# Designing a nanobody against an archaeal Holliday junction resolvase

The target was a Holliday junction resolvase from the TACK group of archaea, possibly a single domain of it. Enzymes of this family cut the four-way DNA junctions that form during recombination. The binder was a nanobody of 119 residues, numbered here sequentially along the chain rather than by an antibody scheme. All structures and binding outcomes below were computed; none was measured.

Target sequence: MNRQYARGRAYEYKALIKLREEGWLAQRSAASHSPIDIFAGKGAQTVLIQIKSGKARVKEADRQVLREWAQAFNAKAEIWHFQKRKAISVELVFP

Starting nanobody sequence: QVQLVESGGGLVQPGGSLRLSCAASGFTFSSYDMYWVRQAPGKGPEWLSHMSYDGDPPKYTDSVKGRFTISRDNAKNTLYLQMNSLKPDDTAVYYCVAHYPFRTALDYWGQGTQVTVSS

In silico complex, binder last:
Amino acid sequence: MNRQYARGRAYEYKALIKLREEGWLAQRSAASHSPIDIFAGKGAQTVLIQIKSGKARVKEADRQVLREWAQAFNAKAEIWHFQKRKAISVELVFP
Amino acid sequence: QVQLVESGGGLVQPGGSLRLSCAASGFTFSSYDMYWVRQAPGKGPEWLSHMSYDGDPPKYTDSVKGRFTISRDNAKNTLYLQMNSLKPDDTAVYYCVAHYPFRTALDYWGQGTQVTVSS
């Protein structure tokens, strides 16, 4: 298994655990070139989540793609930032 | 009770400037990420700018980069948007949004302030 791929999967699993602890039903997106890594639901709310790791800057064009998907799904969109030795930071993208 | 109250909107000529304020109460302002979002008639919301709680550099959408400046004053629980070189396309309702970055889907919205850029 590729180390970079395995590390990305680990962050996705950490996000799923946190979502489920907060009472969300959540699942990873299937392996594809989708901008959405996780989708989650709780009551009438739907959240589409992209996982980012490291210090790499998220481009505004990438945020705009997430907003288009969130609009299509009538959902919120968030970016979850994972950095070494830091708490997970959730960035609101839409609405 | 959380409240966000935007002010400073109004009518301004093209090329003019406005400064928007958002007074916050009911939460620990310094722990929240803050955003400006606008919505023009017949269009979807446009996410303009945000400041993280932890002092990372502000982010801007391309359409306002270089013209708009977001800032916050944690001592006054207030978010600002300095808008320069205003264009008719900047006409919209401008919303202040607060988001708690350590929990899913925890955000609050103000009621908005109208900005109209017209001759």

The modelled site on the target combined a greasy surface with scattered charges. Target residues L19, W24, V47 and W80 formed a hydrophobic patch, with E22 at its side and K76 and E78 on neighbouring strand positions. The strand from S89 to F94 offered backbone as well as side chains, and E60, R63 and R67 lay on a helix. In the starting design, CDR3 supplied most of the contacts, helped by Y35 in CDR1 and by framework residues such as W47.

Each variant below was built on the template, meaning the best design so far. A variant replaced the template only if its predicted binding was improved.

## H to R at position 99 and D to L at position 107

This variant changed two CDR3 residues of the starting design, and predicted binding was strongly reduced. In the template, H99 packed against target residues V90, E91 and L92, while D107 formed a salt bridge with K76 and touched L92. Neither new side chain could be placed reliably, so no new contacts can be read. Leucine has no charge to offer K76, which probably contributed, but the two changes were not separated.

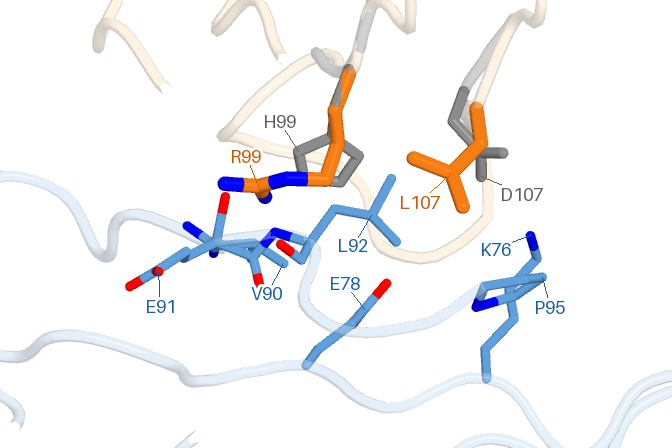
Close-up of H99R and D107L laid onto the template's pose, with the old side chains gray, the new ones orange and target residues K76, E78, V90, E91, L92 and P95 blue. These views use one predicted model apiece and draw its polar contacts as dashes; the text counts only contacts that most of the models share.

## K to R at position 59 and R to M at position 103

With K59 in CDR2 and R103 in CDR3 replaced, predicted binding was improved, and both changes entered the template. K59 had held no steady contact. R59 formed a salt bridge with target residue E91 and lay along R63, despite the like charge there. M103 rested against E22, which R103 had only grazed, while W47 lost a hydrogen bond to the backbone of V93. The new salt bridge is a likely source of the gain, though M103 may have shared in it.

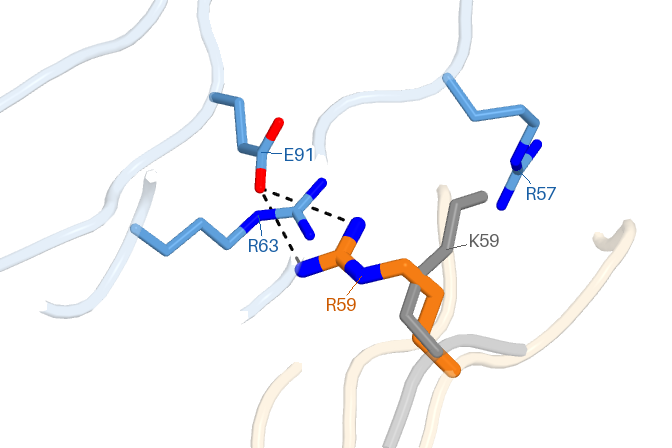
Close-up of K59R with target residues R57, R63 and E91.

## S to D at position 31 and T to I at position 104

Predicted binding was reduced by this pair, one change in CDR1 and one in CDR3. Position 31 had no steady target contact before or after. I104 kept the packing of T104 against L19, W24, V47 and W80 but lost both hydrogen bonds to E22, one from the backbone and one from the side chain. Isoleucine's side chain cannot form hydrogen bonds, which may explain part of the loss.

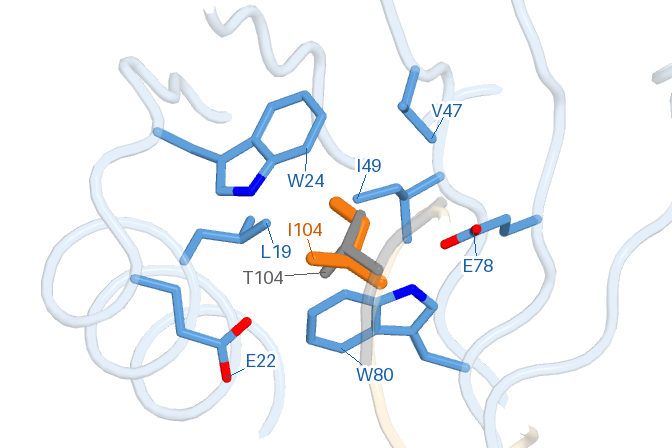
Close-up of T104I with target residues L19, E22, W24, V47, I49, E78 and W80.

## Y to L at position 35, Y to N at position 100 and D to E at position 107

Here predicted binding was essentially unchanged, so the template stayed as it was. L35 still packed on target residue L92 but gave up the hydrogen bond Y35 had made to that residue's backbone. N100 merely brushed V90, where Y100 had held nothing steady. E107 kept the salt bridge with K76 and also packed along it. Elsewhere, T104 exchanged its hydrogen bonds to E22 for one to E78. These gains and losses may simply have offset one another.

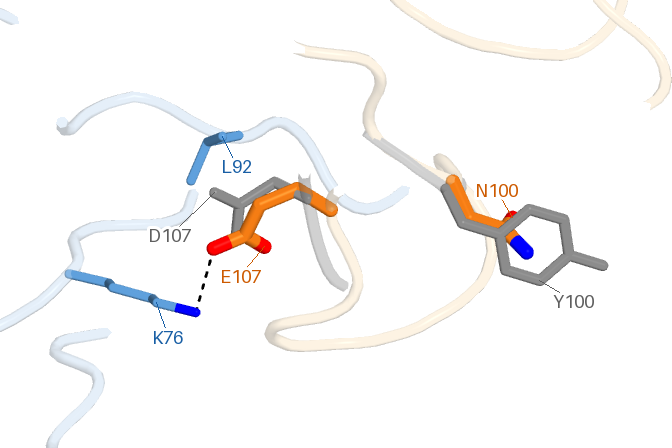
Close-up of D107E and Y100N with target residues K76 and L92.

## H to L at position 99, T to K at position 104 and D to L at position 107

These three CDR3 changes left predicted binding strongly reduced. The template's contacts were H99 with V90, E91 and L92, T104 with the hydrophobic patch and E22, and D107 with K76. No replacement had a dependable modelled position. K104 would bring a charge to a largely greasy pocket, and L107 would remove one facing K76; either could have been harmful.

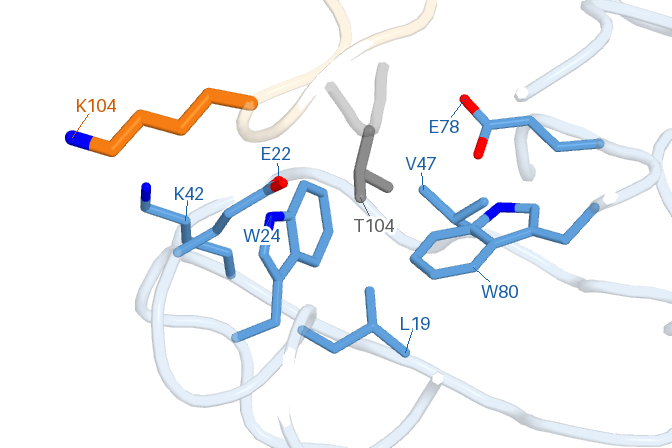
Close-up of T104K laid onto the template's pose, with target residues L19, E22, W24, K42, V47, E78 and W80.

## T to I at position 104 and D to E at position 107

Predicted binding was reduced when these two CDR3 changes were made together. I104 packed against K18, L19, E22, W24 and W80, yet the hydrogen bonds of T104 to E22 were gone. E107 preserved both the salt bridge with K76 and the contact with L92. The lost hydrogen bonds are again a plausible cost, since the acid at 107 did its old job.

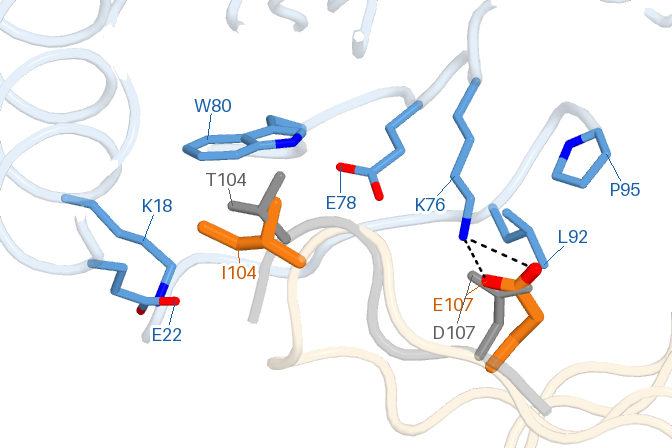
Close-up of T104I and D107E with target residues K18, E22, K76, E78, W80, L92 and P95.

## H to Y at position 99, F to L at position 102 and A to D at position 105

A strong reduction in predicted binding followed these CDR3 changes. In the template, H99 packed on the strand at V90 to L92, F102 packed on A87 and bonded through its backbone to K18, and A105 sat against W24 and K76 with a backbone hydrogen bond to E78. The new residues had no reliable placement. An acid at 105 would sit poorly beside W24 and near E78, a possible but unisolated cause.

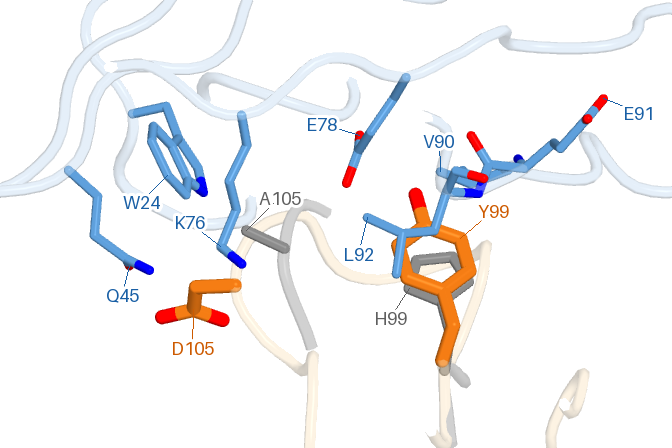
Close-up of H99Y and A105D laid onto the template's pose, with target residues W24, Q45, K76, E78, V90, E91 and L92.

## F to M at position 102 and M to Y at position 103

Predicted binding was reduced by this CDR3 pair. M102 reproduced the contacts of F102, packing on A87 and keeping the backbone hydrogen bond to K18. Y103, by contrast, only skimmed E22 and V90, where M103 had packed on E22. That weaker contact is the one visible difference at the changed positions.

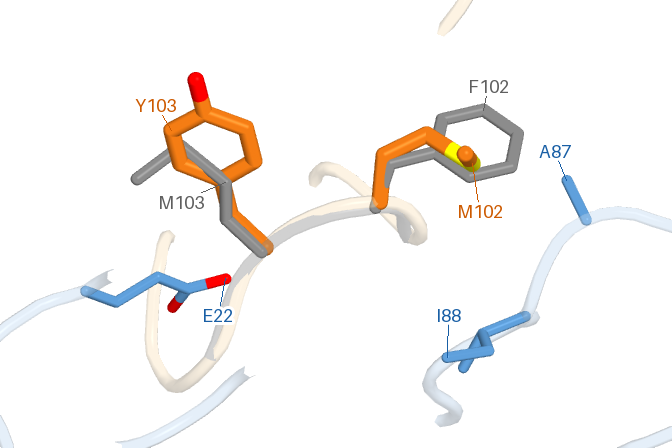
Close-up of F102M and M103Y with target residues E22, A87 and I88.

## R to K at position 59, P to S at position 101 and T to V at position 104

This variant reversed the earlier CDR2 change and altered two CDR3 residues; predicted binding was strongly reduced. K59 lost the salt bridge with E91. S101 retained the backbone pairing with V90, and V104 kept its backbone bond to E22 but lost the second hydrogen bond and the contact with V47. Lysine carries the same charge as arginine but found no steady partner here, so its loss of E91 probably mattered.

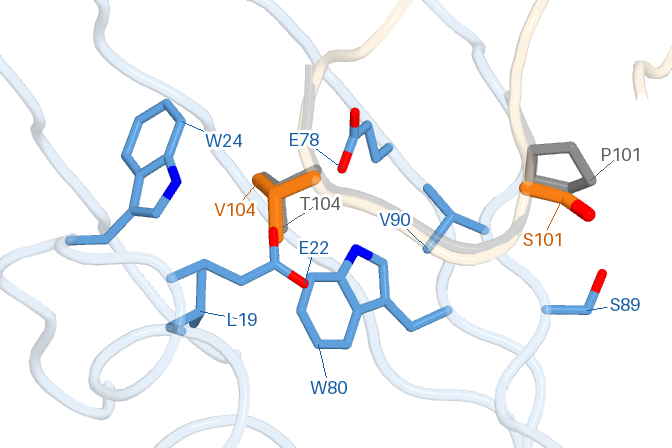
Close-up of T104V and P101S with target residues L19, E22, W24, E78, W80, S89 and V90.

## D to R at position 33 and P to I at position 101

Changing D33 in CDR1 and P101 in CDR3 strongly reduced predicted binding. D33 had only grazed V90, whereas P101 had paired backbone to backbone with that same target residue. Neither replacement was placed with confidence, so the contacts do not show which change did the damage.

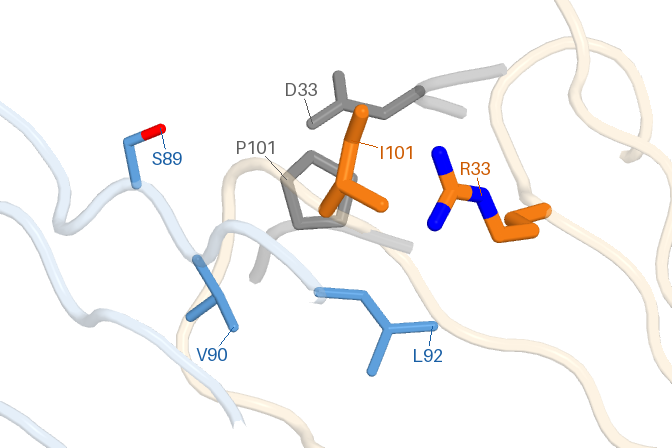
Close-up of P101I and D33R with target residues S89, V90 and L92.

## Y to N at position 100, T to I at position 104 and D to E at position 107

Predicted binding was improved, and all three CDR3 changes joined the template. I104 packed on K18, L19, E22, W24 and W80, and E107 kept its salt bridge with K76 while reaching P95 as well as L92. A105 gained backbone hydrogen bonds to Q45 and K76. The pair at 104 and 107 had done worse without N100, so N100 made the difference in that setting. It had no steady target contact, however, and the contacts do not explain its benefit.

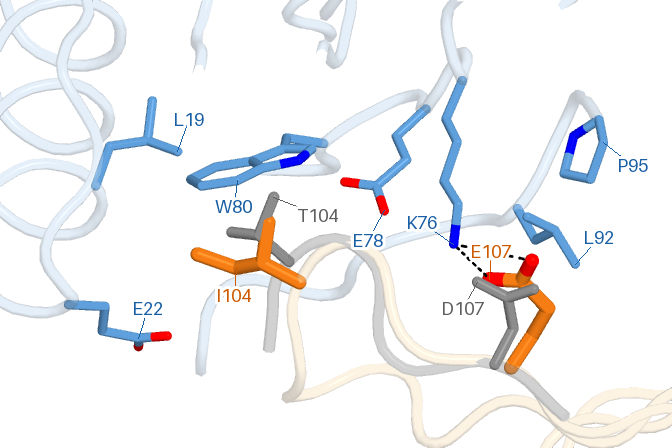
Close-up of T104I and D107E with target residues L19, E22, K76, E78, W80, L92 and P95.

## I to P at position 104 and A to G at position 105

Both changes fell in CDR3, and predicted binding was strongly reduced. P104 still met L19, E22 and W80 but lost K18 and W24. G105 kept backbone hydrogen bonds to K76 and E78, but lost the one to Q45 and its packing on W24. Both positions thus gave up hydrophobic contact with W24, a likely part of the penalty.

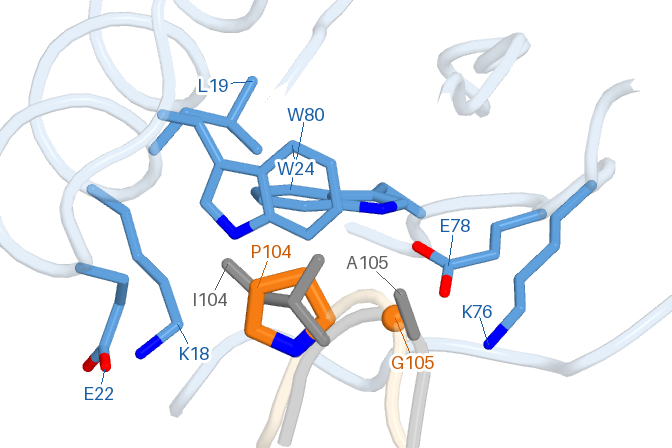
Close-up of I104P and A105G with target residues K18, L19, E22, W24, K76, E78 and W80.

## R to L at position 59, M to E at position 103 and I to V at position 104

Predicted binding was reduced. R59, which in the current template bridged both E60 and E91, became a leucine that only grazed R63. E103 came close to the like-charged E22, and the smaller V104 lost contact with K18 and E22. The missing positive charge at 59 is a reasonable suspect, but the other changes may have contributed.

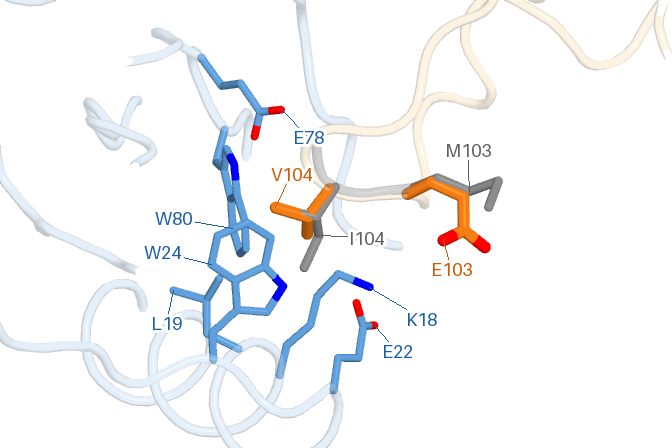
Close-up of I104V and M103E with target residues K18, L19, E22, W24, E78 and W80.

## R to I at position 59 and E to I at position 107

Predicted binding was strongly reduced by this pair in CDR2 and CDR3. The template had used R59 against E60 and E91, and E107 against K76. Neither isoleucine had a trustworthy modelled position. Being uncharged, neither could replace those salt bridges, which probably explains much of the loss.

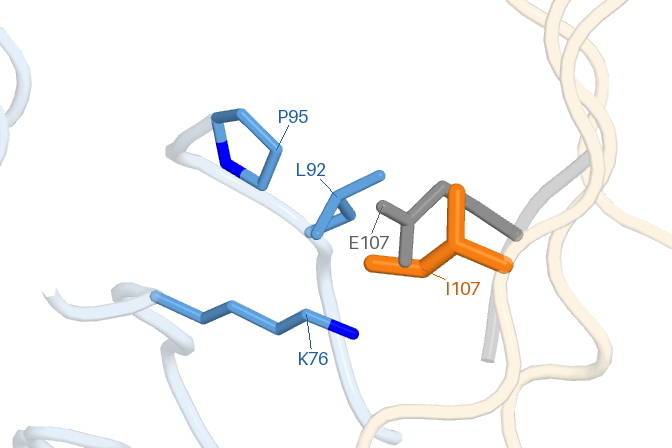
Close-up of E107I with target residues K76, L92 and P95.

## R to K at position 59, P to A at position 101 and A to G at position 105

Again predicted binding was strongly reduced. K59 had no steady contact in place of the salt bridges of R59. A101 lost the backbone pairing with V90, and G105 kept its backbone hydrogen bonds but not its packing on W24. Glycine has no side chain to fill that space, though the losses at 59 and 101 may have weighed as much.

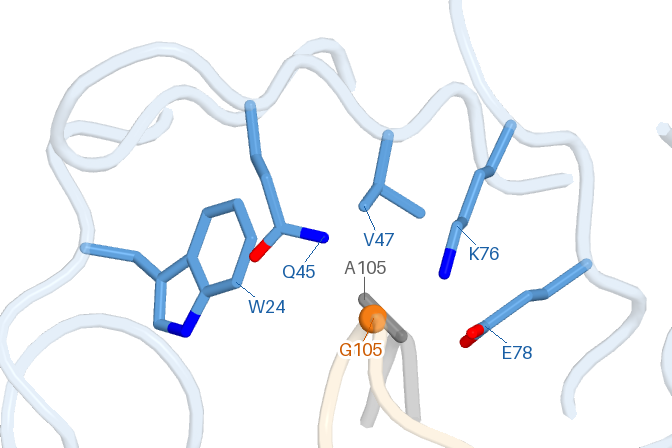
Close-up of A105G with target residues W24, Q45, V47, K76 and E78.

## Y to L at position 35 and F to G at position 102

Predicted binding was improved, and both changes were carried into the template. L35, in CDR1, kept packing on L92 without the hydrogen bond Y35 had made to its backbone. G102, in CDR3, no longer touched A87, and W47 lost its contact with L92. Since the visible contacts diminished, they do not explain the gain, nor can it be assigned to either change.

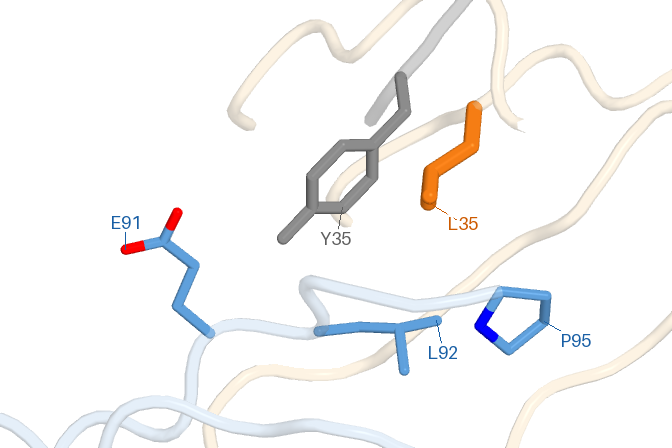
Close-up of Y35L with target residues E91, L92 and P95.

## H to W at position 99 and E to Q at position 107

Predicted binding was strongly reduced by these CDR3 changes. H99 had packed on V90 and L92, and E107 had paired with K76. Neither new residue was placed reliably. Glutamine is close to glutamate in size but lacks its charge, so the loss of the salt bridge is a likely factor; the much larger tryptophan may be another.

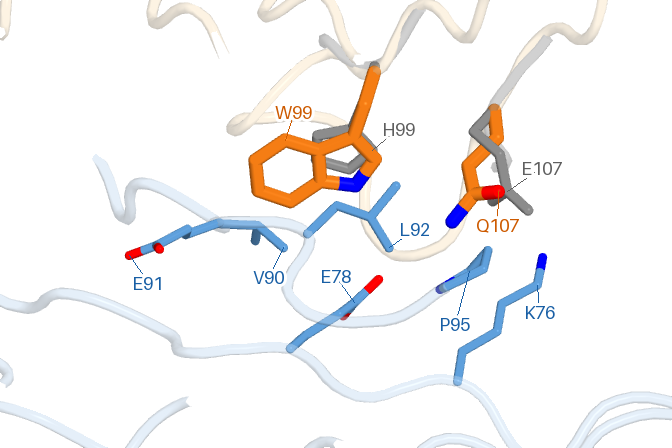
Close-up of H99W and E107Q laid onto the template's pose, with target residues K76, E78, V90, E91, L92 and P95.

## H to N at position 50, R to Y at position 59 and H to Y at position 99

With two CDR2 residues and one CDR3 residue changed, predicted binding was strongly reduced. H50 had only grazed E91 and L92, but R59 bridged E60 and E91, and H99 packed on V90 and L92. The replacements lacked a dependable pose. Tyrosine cannot supply the positive charge of R59, one probable reason among three untested separately.

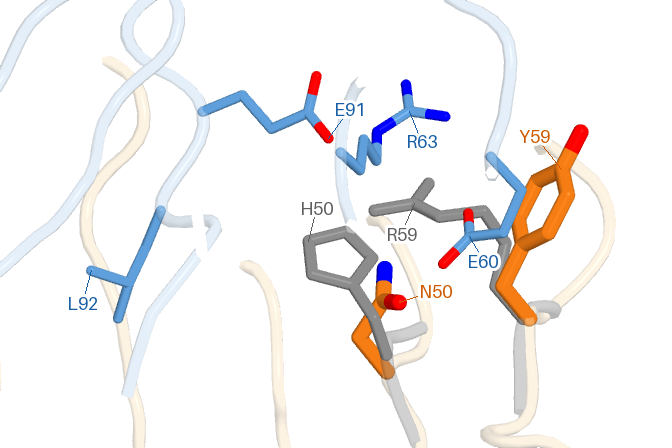
Close-up of R59Y and H50N laid onto the template's pose, with target residues E60, R63, E91 and L92.

## The final design

The best design overall was the variant that introduced L35 and G102. It also carried R59, N100, M103, I104 and E107, and its predicted binding was greatly improved over the starting nanobody.

Final nanobody sequence: QVQLVESGGGLVQPGGSLRLSCAASGFTFSSYDMLWVRQAPGKGPEWLSHMSYDGDPPRYTDSVKGRFTISRDNAKNTLYLQMNSLKPDDTAVYYCVAHNPGMIALEYWGQGTQVTVSS

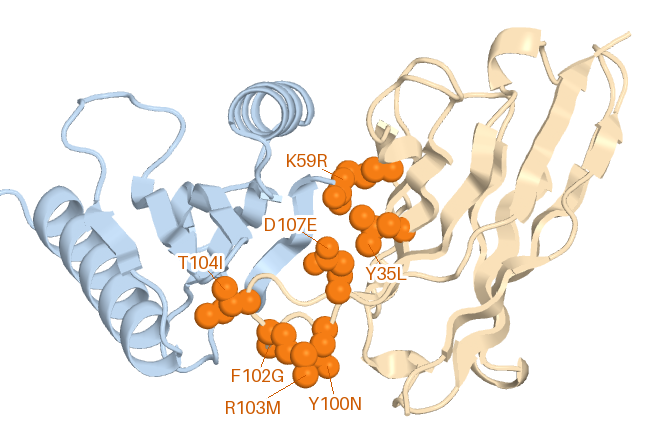
The whole final complex, with the target pale blue, the nanobody pale orange and the side chains that differ from the start shown as orange spheres.

## What this target wants from a binder

The predictions favor arginine at position 59, facing target residues E60 and E91. Lysine, leucine, isoleucine and tyrosine there all appeared in weaker variants, although always alongside other changes. At position 107 they favor an acid facing K76: aspartate and glutamate both kept the salt bridge, while every variant with leucine, isoleucine or glutamine did much worse.

Position 104 faces the patch around L19, W24 and W80, and suits a medium-sized hydrophobic side chain. Isoleucine helped only once N100 was present, so this preference depends on its surroundings; lysine, valine and proline came only in losing combinations. Small, uncharged alanine is favored at 105, against W24, over aspartate or glycine.

Histidine at 99 and proline at 101, both beside V90, are best kept, since every variant that changed either was strongly reduced. Other changes were always present, so the evidence is consistent rather than conclusive. Leucine at 35 and glycine at 102 were acceptable together, and methionine at 103 outlasted tyrosine and glutamate, again in mixed variants.

What the predictions advise against is removing the charges that face E60, E91 and K76, or placing new charge against the greasy patch. They also counsel modesty: N100 and G102 belonged to improved designs without any steady contact to account for it.